The target is a putative pterin-4-alpha-carbinolamine dehydratase from unclassified Actinomycetota.

Target sequence: MATPLTPAQRAEFLAAHPAWSPAGEALERTIEFGDFAEAMAFVNRVALTAQALDHHPDIDIRGRRVTLGLITHSVGGLSAHDRTLAEAIDGFLAGKDPSVQAPP

Starting nanobody, numbered sequentially along the chain: QVQLVESGGSLVQPGGSLRLSCAASGRTSSINFMGWFRQAPGKEREFVAAIISDDGRINYADSAKGRFTLSRDNTKNTVYLQMNSLKPDDTAVYYCAALVISGGSRYSDVDFYWGQGTQVTVSS

Modelled complex:
């Protein structure tokens, strides 16, 4: 069973990972890729990770814009599983140009 | 900084068994999970099984449940995939994979590492 992050752990995580925004009890991050192929390559890497961890984000794909939502529903908030997934995602993006804020 | 070496792929008949091995070397203390994916001709790479390093939990794809067993040696640097009741649909290149997440105050080494792949062919 997942253990929820304490408020201090949640705050520490957000301070260390400014690309993630609170969305109620969840975290969200939106990434704009240079094209659809890049967006899908990223989503597929996230999907491989989620399957191996048995912990899956909400994924919204609008062309080359991808929004990820992280929450552990069984605890009504964030758990260490969400932190691990967010850390992996941030790491995947750190090796690429994070100025994926391409014009809308 | 993690190297993965697979072995054990072979040609087997339907209903047969095969055991795959993957040995990790390098900065293995940072591995978050280690496991197996596979890719059949003309298909996308798909998850098979993985073990989570910190709690030893093992996750299986639906296609693997009941037929495949993942195990880890005492050093936690080698994983084995025992594949039983093999079917032609199991024919694929099997890839060992590891997700590495460095601990520190920042993420200095976060990536998927892949082995070279080992071919499993199930045919009469």
């Amino acid at each position: 069973m997942a253990t929820p992050l304490t408020p201090a752990q949640r705050a520490e995580f957000l301070a260390a990972h400014p690309a993630w925004s609170p969305a109620g009890e969840a975290l969200e991050r939106t990434i704009e890729f240079g094209d659809f192929a890049e967006a899908m390559a990223f989503v597929n890497r996230v999907a491989l990770t989620a399957q191996a961890l048995d912990h899956h984000p909400d994924i919204d794909i609008r062309g080359r814009r991808v929004t990820l939502g992280l929450i552990t529903h069984s605890v009504g908030g964030l758990s260490a599983h969400d932190r691990t997934l967010a850390e992996a995602i941030d790491g995947f993006l750190a090796g690429k140009d994070p100025s994926v804020q391409a014009p809308p | 900084q993690v190297q993965l070496v697979e072995s054990g792929g072979s040609l087997v008949q339907p209903g047969g068994s095969l055991r795959l091995s993957c040995a990790a070397s390098g900065r293995t203390s940072s591995i978050n999970f280690m496991g197996w994916f596979r890719q059949a001709p003309g298909k996308e790479r798909e998850f098979v099984a993985a073990i989570i390093s910190d709690d030893g939990r093992i996750n299986y794809a639906d296609s693997a449940k009941g037929r495949f067993t993942l195990s880890r040696d005492n050093t936690k640097n080698t994983v084995y995939l025992q594949m039983n009741s093999l079917k032609p649909d199991d024919t694929a290149v099997y890839y060992c994979a590891a997700l590495v997440i460095s601990g520190g105050s920042r993420y200095s080494d976060v990536d998927f590492y892949w082995g070279q792949g080992t071919q499993v062919t199930v045919s009469s």

The structures and binding outcomes described here are all predictions, with no laboratory measurement behind them.

The first design carries L99I in the nanobody's CDR3, and predicted affinity decreases sharply. The original leucine rests against F92 in a target helix, whereas the isoleucine variant cannot be placed on the target with confidence. The two side chains are equal in size and similarly hydrophobic, but isoleucine branches closer to the backbone, so the position appears to be sensitive to shape. The starting nanobody remains the parent sequence.

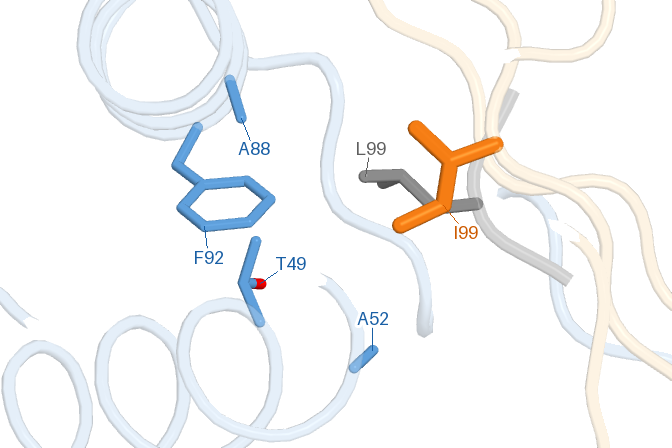
L99I beside target T49, A52, A88 and F92, with the old side chain in gray, the new one in orange and target residues in blue. In every panel, a dashed line is a polar contact in that particular model; some don't hold up in repeat predictions, and the text doesn't count them.

With N32V in CDR1, the modelled interaction gets stronger. Asparagine only grazes target L53 and T84, and valine does the same, while the binder's I101 gains a contact with target E87. A small nonpolar group may suit the edge of this surface better than an amide, or may help the neighboring loops settle, but the contacts at position 32 do not themselves explain the gain. N32V becomes part of the parent sequence.

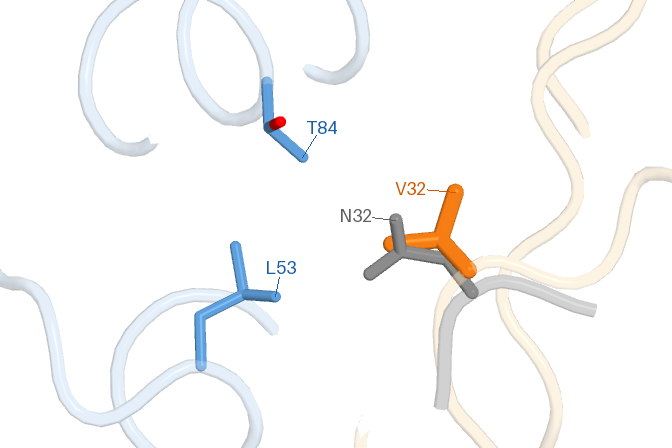
N32V with target L53 and T84.

S105R, in CDR3, leaves predicted affinity essentially unchanged. The serine lies just within reach of target A16 and H17, and the much longer, positively charged arginine finds no lasting partner. That glancing contact seems to contribute little, and the edit is not kept.

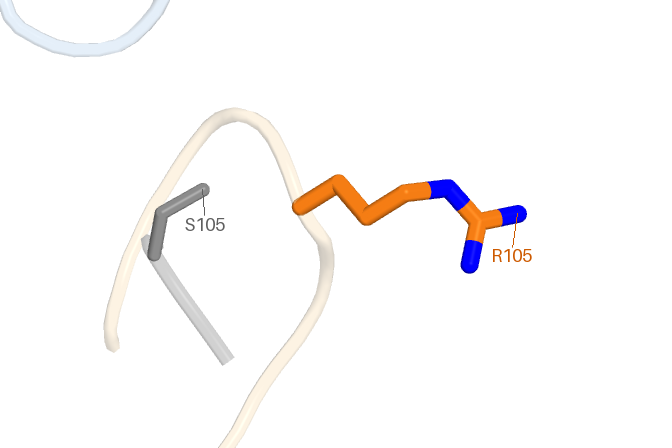
S105R, with the old binder laid onto the new pose and no target residue near enough to be drawn.

The next design combines two CDR3 edits, S105G/F112W, and the modelled interaction gets weaker. Glycine gives up the serine's light touch on target A16 and H17. At position 112, phenylalanine lies against target F92, while tryptophan instead meets L48, T49 and A52 and forms a hydrogen bond with T49. The whole pose shifts: binder N59 gains a hydrogen bond to the backbone of target L53, binder L99 reaches target T49, and binder D111 forms a salt bridge with target R45.

New contacts therefore need not add up to a better interface. The larger ring may push the nanobody into a less favorable seat, or glycine may loosen the loop, but this design cannot separate the two effects. Neither edit is carried forward.

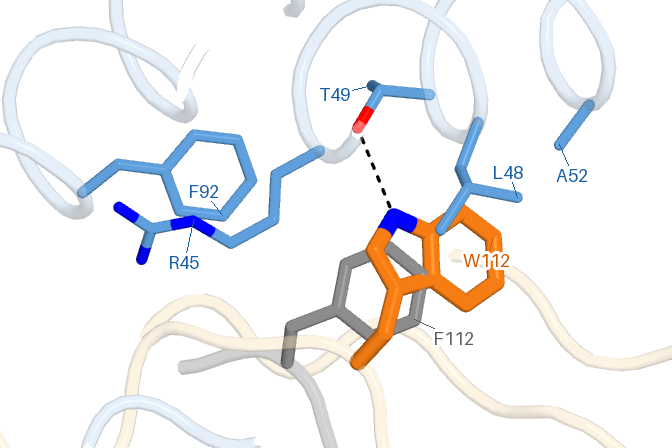
F112W with target R45, L48, T49, A52 and F92.

Predicted affinity increases with V110T, also in CDR3. Valine contacts target A88, G91 and F92. Threonine keeps G91 and makes a hydrogen bond through its backbone to K96, in a target loop, while the adjacent binder residue D111 gains a salt bridge with target R45. Threonine has nearly the shape of valine, with a hydroxyl in place of one methyl group. That may suit a spot where the nonpolar helix surface gives way to charged residues, letting CDR3 sit where polar pairings can form. The parent sequence now carries N32V/V110T.

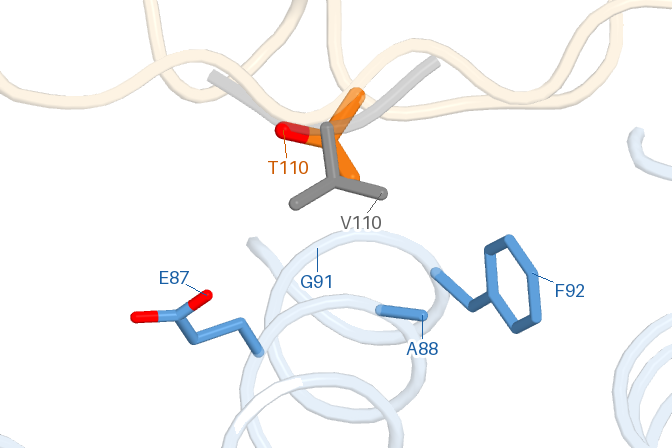
V110T with target E87, A88, G91 and F92.

L99G makes the modelled interaction much weaker. In the parent sequence, this CDR3 leucine covers target A88 and F92, and with glycine no reliable binding arrangement emerges. Removing the side chain probably leaves that hydrophobic patch unfilled and may also make the base of the loop more flexible. Leucine stays.

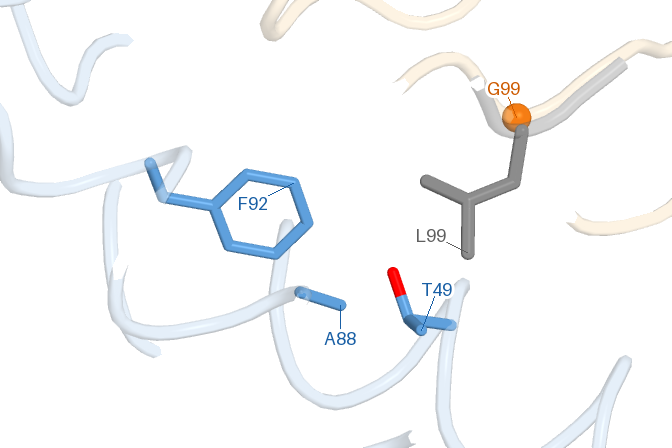
L99G with target T49, A88 and F92.

At the same position, L99N brings a large decrease in predicted affinity. The leucine's contacts with target A88 and F92 again give way to an uncertain placement of the nanobody. Asparagine branches at the same point as leucine, but its amide is costly to bury without hydrogen-bond partners. Taken with the isoleucine and glycine results, this suggests that the site needs both the shape and the nonpolar character of leucine, which is retained.

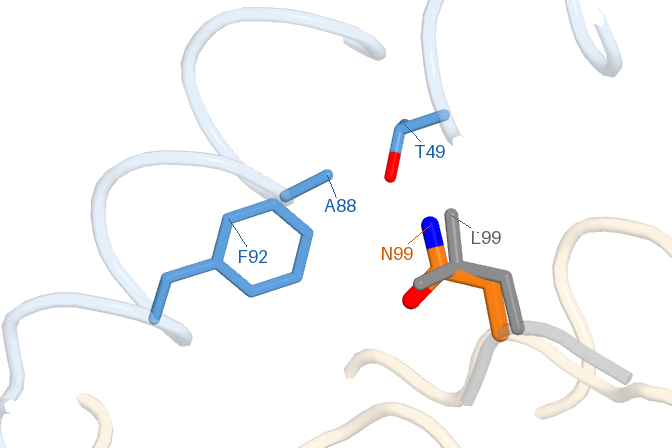
L99N with target T49, A88 and F92.

In CDR2, N59L weakens the modelled interaction greatly. The asparagine donates a hydrogen bond to the backbone of target A52 and lies against D54, where a helix runs into a loop. Carbonyl groups at the end of a helix often lack partners within the helix and are well suited to an incoming amide. Leucine has no donor to offer, which may be why the variant has no well-defined position on the target. The edit is dropped.

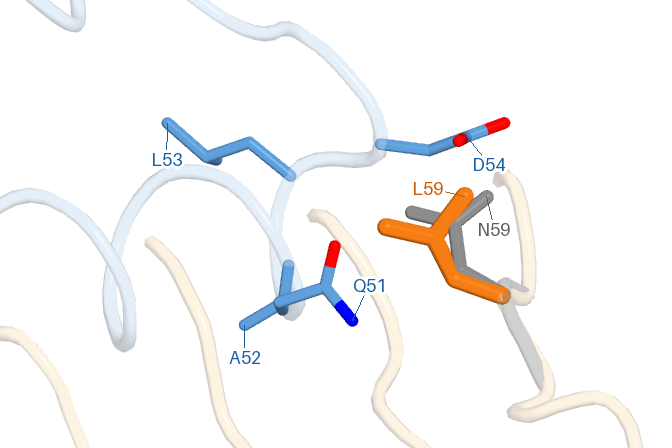
N59L, with the variant laid onto the earlier design's pose, beside target Q51, A52, L53 and D54.

For the pair F33W/L99A, in CDR1 and CDR3 respectively, predicted affinity decreases steeply. In the parent sequence, F33 leans on target A52 and L53, and L99 on target A88 and F92. The double variant yields no trustworthy complex in which to trace new contacts. Shortening L99 could be enough to account for this, given the other substitutions there, but tryptophan at position 33 is not tested alone and its effect remains unknown. Both edits are discarded.

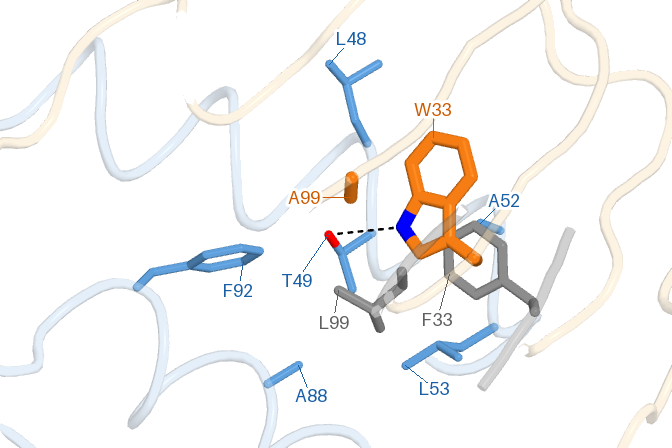
F33W/L99A with target L48, T49, A52, L53, A88 and F92.

The modelled interaction gets weaker with S53W in the binder's CDR2. Neither serine nor tryptophan makes a persistent contact with the target, although binder Y107, in CDR3, loses its contact with target A94. The bulky ring may disturb the nanobody's own loops, but the contacts give no clear explanation. The parent sequence keeps its serine.

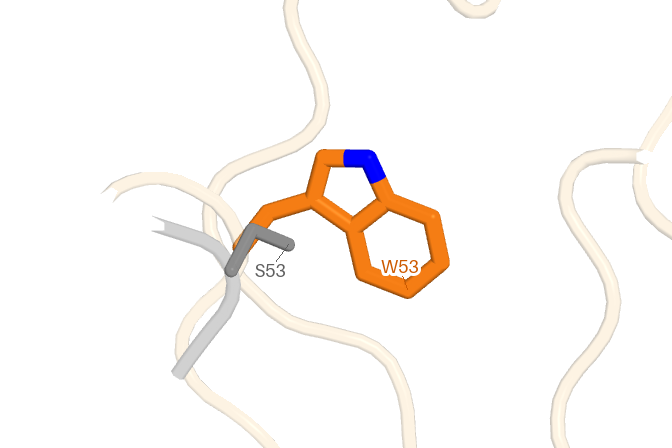
S53W, with no target residue near enough to be drawn.

N59D lowers predicted affinity by a wide margin. The parent's hydrogen bond to the backbone of target A52 and its contact with D54 are replaced by a complex too uncertain to interpret. Aspartate is almost the same shape as asparagine, but it cannot donate that hydrogen bond and would bring a negative charge close to target D54. Leucine and aspartate differ greatly in polarity, so the missing donor is the simplest reason that fits both. N59 is retained.

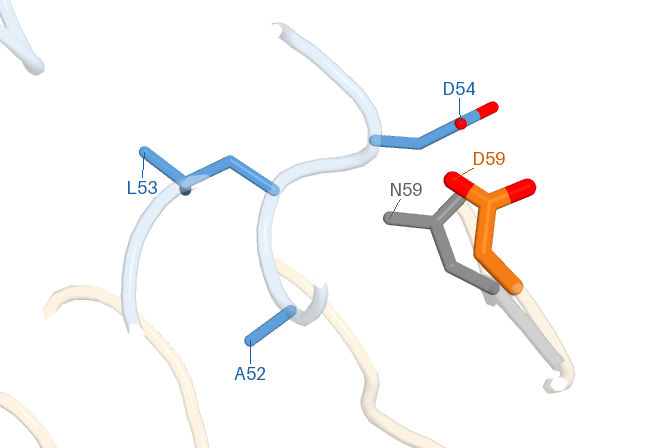
N59D, with the variant laid onto the earlier design's pose, beside target A52, L53 and D54.

When CDR3 carries I101F, predicted affinity decreases. Isoleucine lies along a target helix, touching T84, E87 and A88, and phenylalanine keeps only E87 and A88. Contacts also disappear elsewhere: binder F33 leaves target L53, binder Y107 leaves target A94, and binder F112 leaves target F92. Such scattered losses suggest that the rigid ring fits poorly against the helix and holds other parts of the nanobody away. The edit is not adopted.

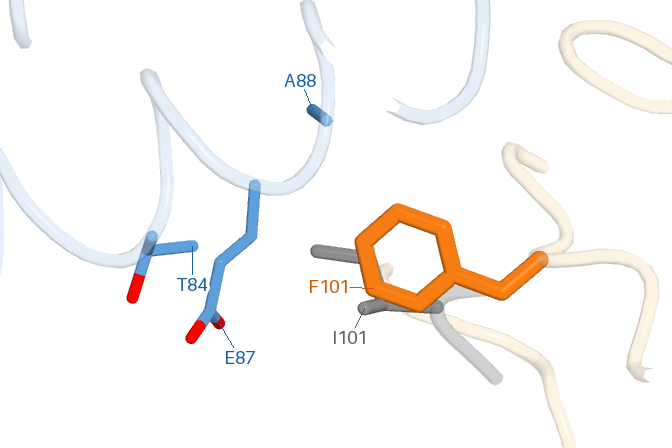
I101F with target T84, E87 and A88.

A design with T110D gives a weaker modelled interaction. Threonine sits against target G91 and forms its backbone hydrogen bond with K96, whereas aspartate only brushes these residues. A negative charge might seem a good match for the lysine, yet no salt bridge appears. The position probably favors a compact, uncharged side chain that can lie close to the helix, and threonine stays in the parent sequence.

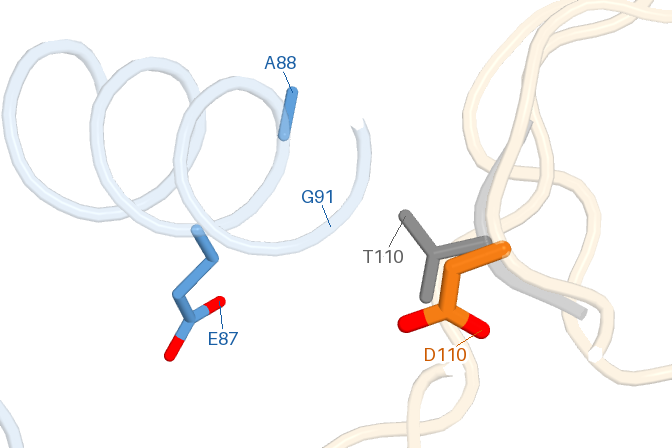
T110D with target E87, A88 and G91.

Predicted affinity holds about level with Y107F in CDR3. Tyrosine contacts target A94, and phenylalanine contacts D90 and G91 as well, while the binder's framework residue W114 loses a contact with target P103. The tyrosine hydroxyl appears dispensable, and the rearranged contacts bring no net benefit. The parent sequence is unchanged.

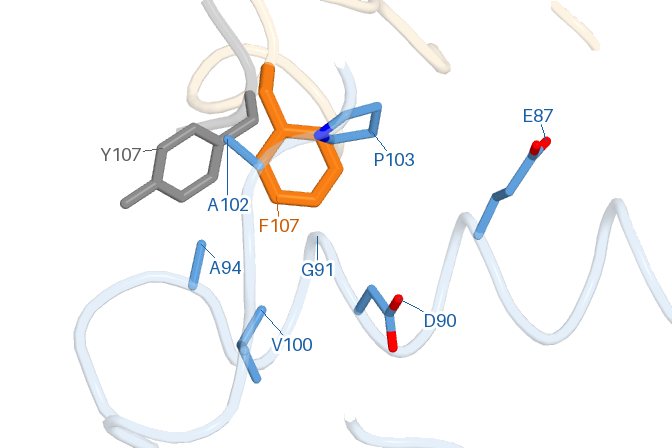
Y107F with target E87, D90, G91, A94, V100, A102 and P103.

Two CDR3 edits together, I101M/F112L, make the modelled interaction stronger. Methionine keeps the isoleucine's contacts with target E87 and A88 but not T84. Leucine gives up the phenylalanine's contacts with target L48, T49 and F92 and rests against R45 instead. Phenylalanine at position 101 also lost T84, so that loss alone does not decide the outcome.

A flexible methionine may follow the helix more easily than a ring, and a smaller residue at position 112 may let the surfaces settle together. Neither edit is tested alone, so the gain belongs to the pair. Both join N32V/V110T in the parent sequence.

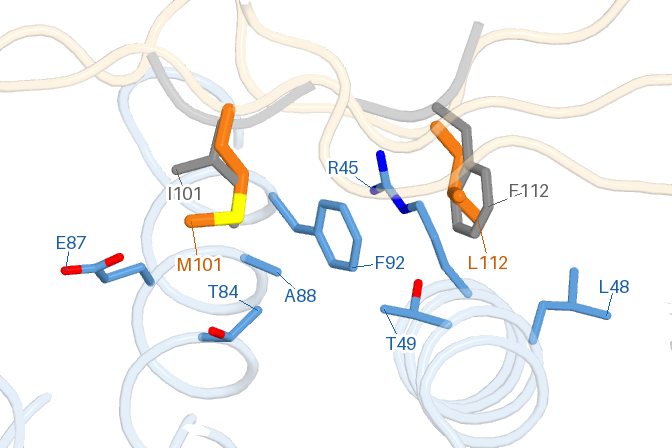
I101M/F112L with target R45, L48, T49, T84, E87, A88 and F92.

D111F, in CDR3, decreases predicted affinity. The aspartate forms salt bridges with target R45 and K96, and phenylalanine makes no stable contact in their place. Binder T110 gains a contact with target F92, but binder L99 loses one with target A88. A carboxylate is a natural partner for these positively charged side chains, and losing that pairing is the likely cost. The aspartate is kept.

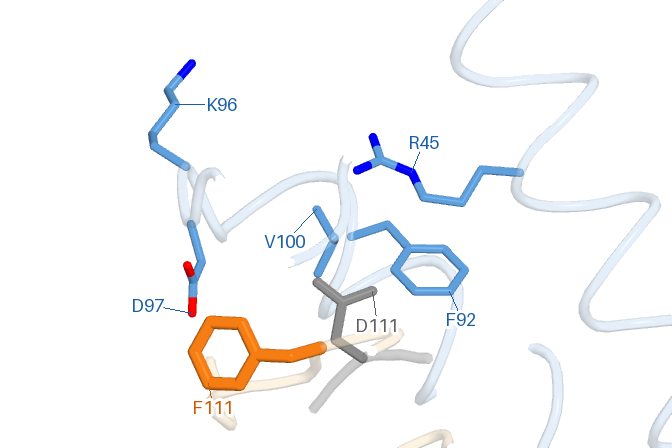
D111F with target R45, F92, K96, D97 and V100.

With Y107H, the modelled interaction is about as strong as before. In the current parent sequence, this CDR3 tyrosine touches target D90, G91 and A94. Histidine keeps D90 and G91, and the neighboring binder residue S108 gains a backbone hydrogen bond to target K96. As with phenylalanine, one aromatic ring seems to serve about as well as another here, and the edit is not carried forward.

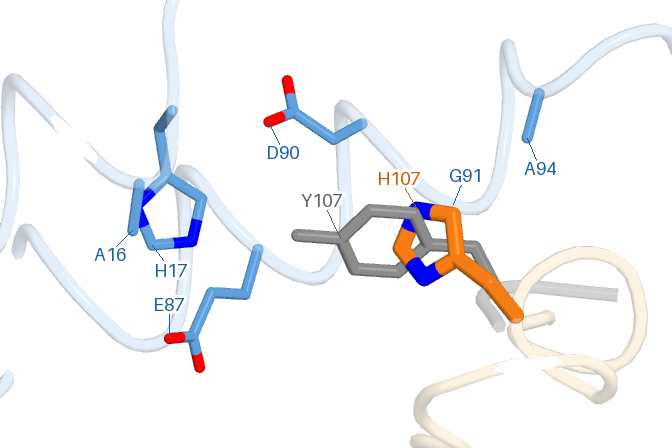
Y107H with target A16, H17, E87, D90, G91 and A94.

The best design overall carries N32V/I101M/V110T/F112L. Its predicted affinity is much higher than that of the starting nanobody, and its interface is modelled with confidence.

Its sequence is: QVQLVESGGSLVQPGGSLRLSCAASGRTSSIVFMGWFRQAPGKEREFVAAIISDDGRINYADSAKGRFTLSRDNTKNTVYLQMNSLKPDDTAVYYCAALVMSGGSRYSDTDLYWGQGTQVTVSS

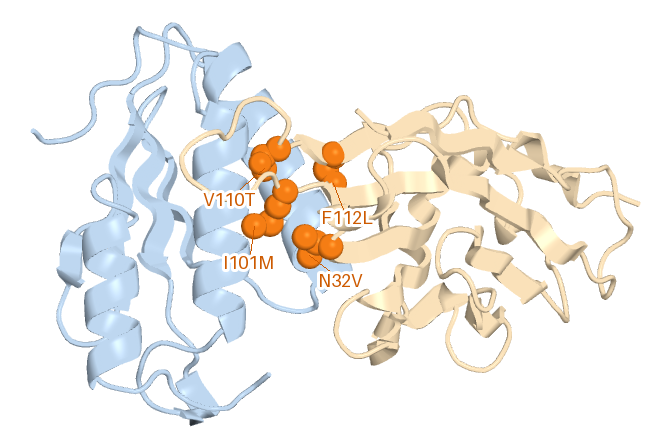
The whole final complex, with the target in pale blue, the binder in pale orange and the side chains that differ from the start as orange spheres.

For this target, the predictions favor a binder that covers a largely nonpolar surface on two helices and makes specific polar contacts at its edges. The binder's F33, F37, F47, A50, I52 and W114 cover the helix running through target L48, T49, Q51, A52 and L53, although none of them is varied alone. The most demanding positions tested are binder 99, which needs leucine against target A88 and F92, and binder 59, which needs a hydrogen-bond donor, here asparagine, for the backbone of target A52.

Along the rest of CDR3, the predictions favor threonine at 110 beside target G91 and K96, aspartate at 111 to pair with target R45 and K96, and the combination of methionine at 101 with leucine at 112. In CDR1, valine is preferred to asparagine at 32. Binder position 107 accepts tyrosine, phenylalanine or histidine, and 105 tolerates arginine as well as serine. The changes to avoid are altering the shape or polarity of L99, removing the donor at 59 or the charge at 111, placing aspartate at 110, and adding large rings at 53 or 101. Tryptophan at 33 or 112 appears only in paired edits with weaker predicted binding, and is best treated with caution.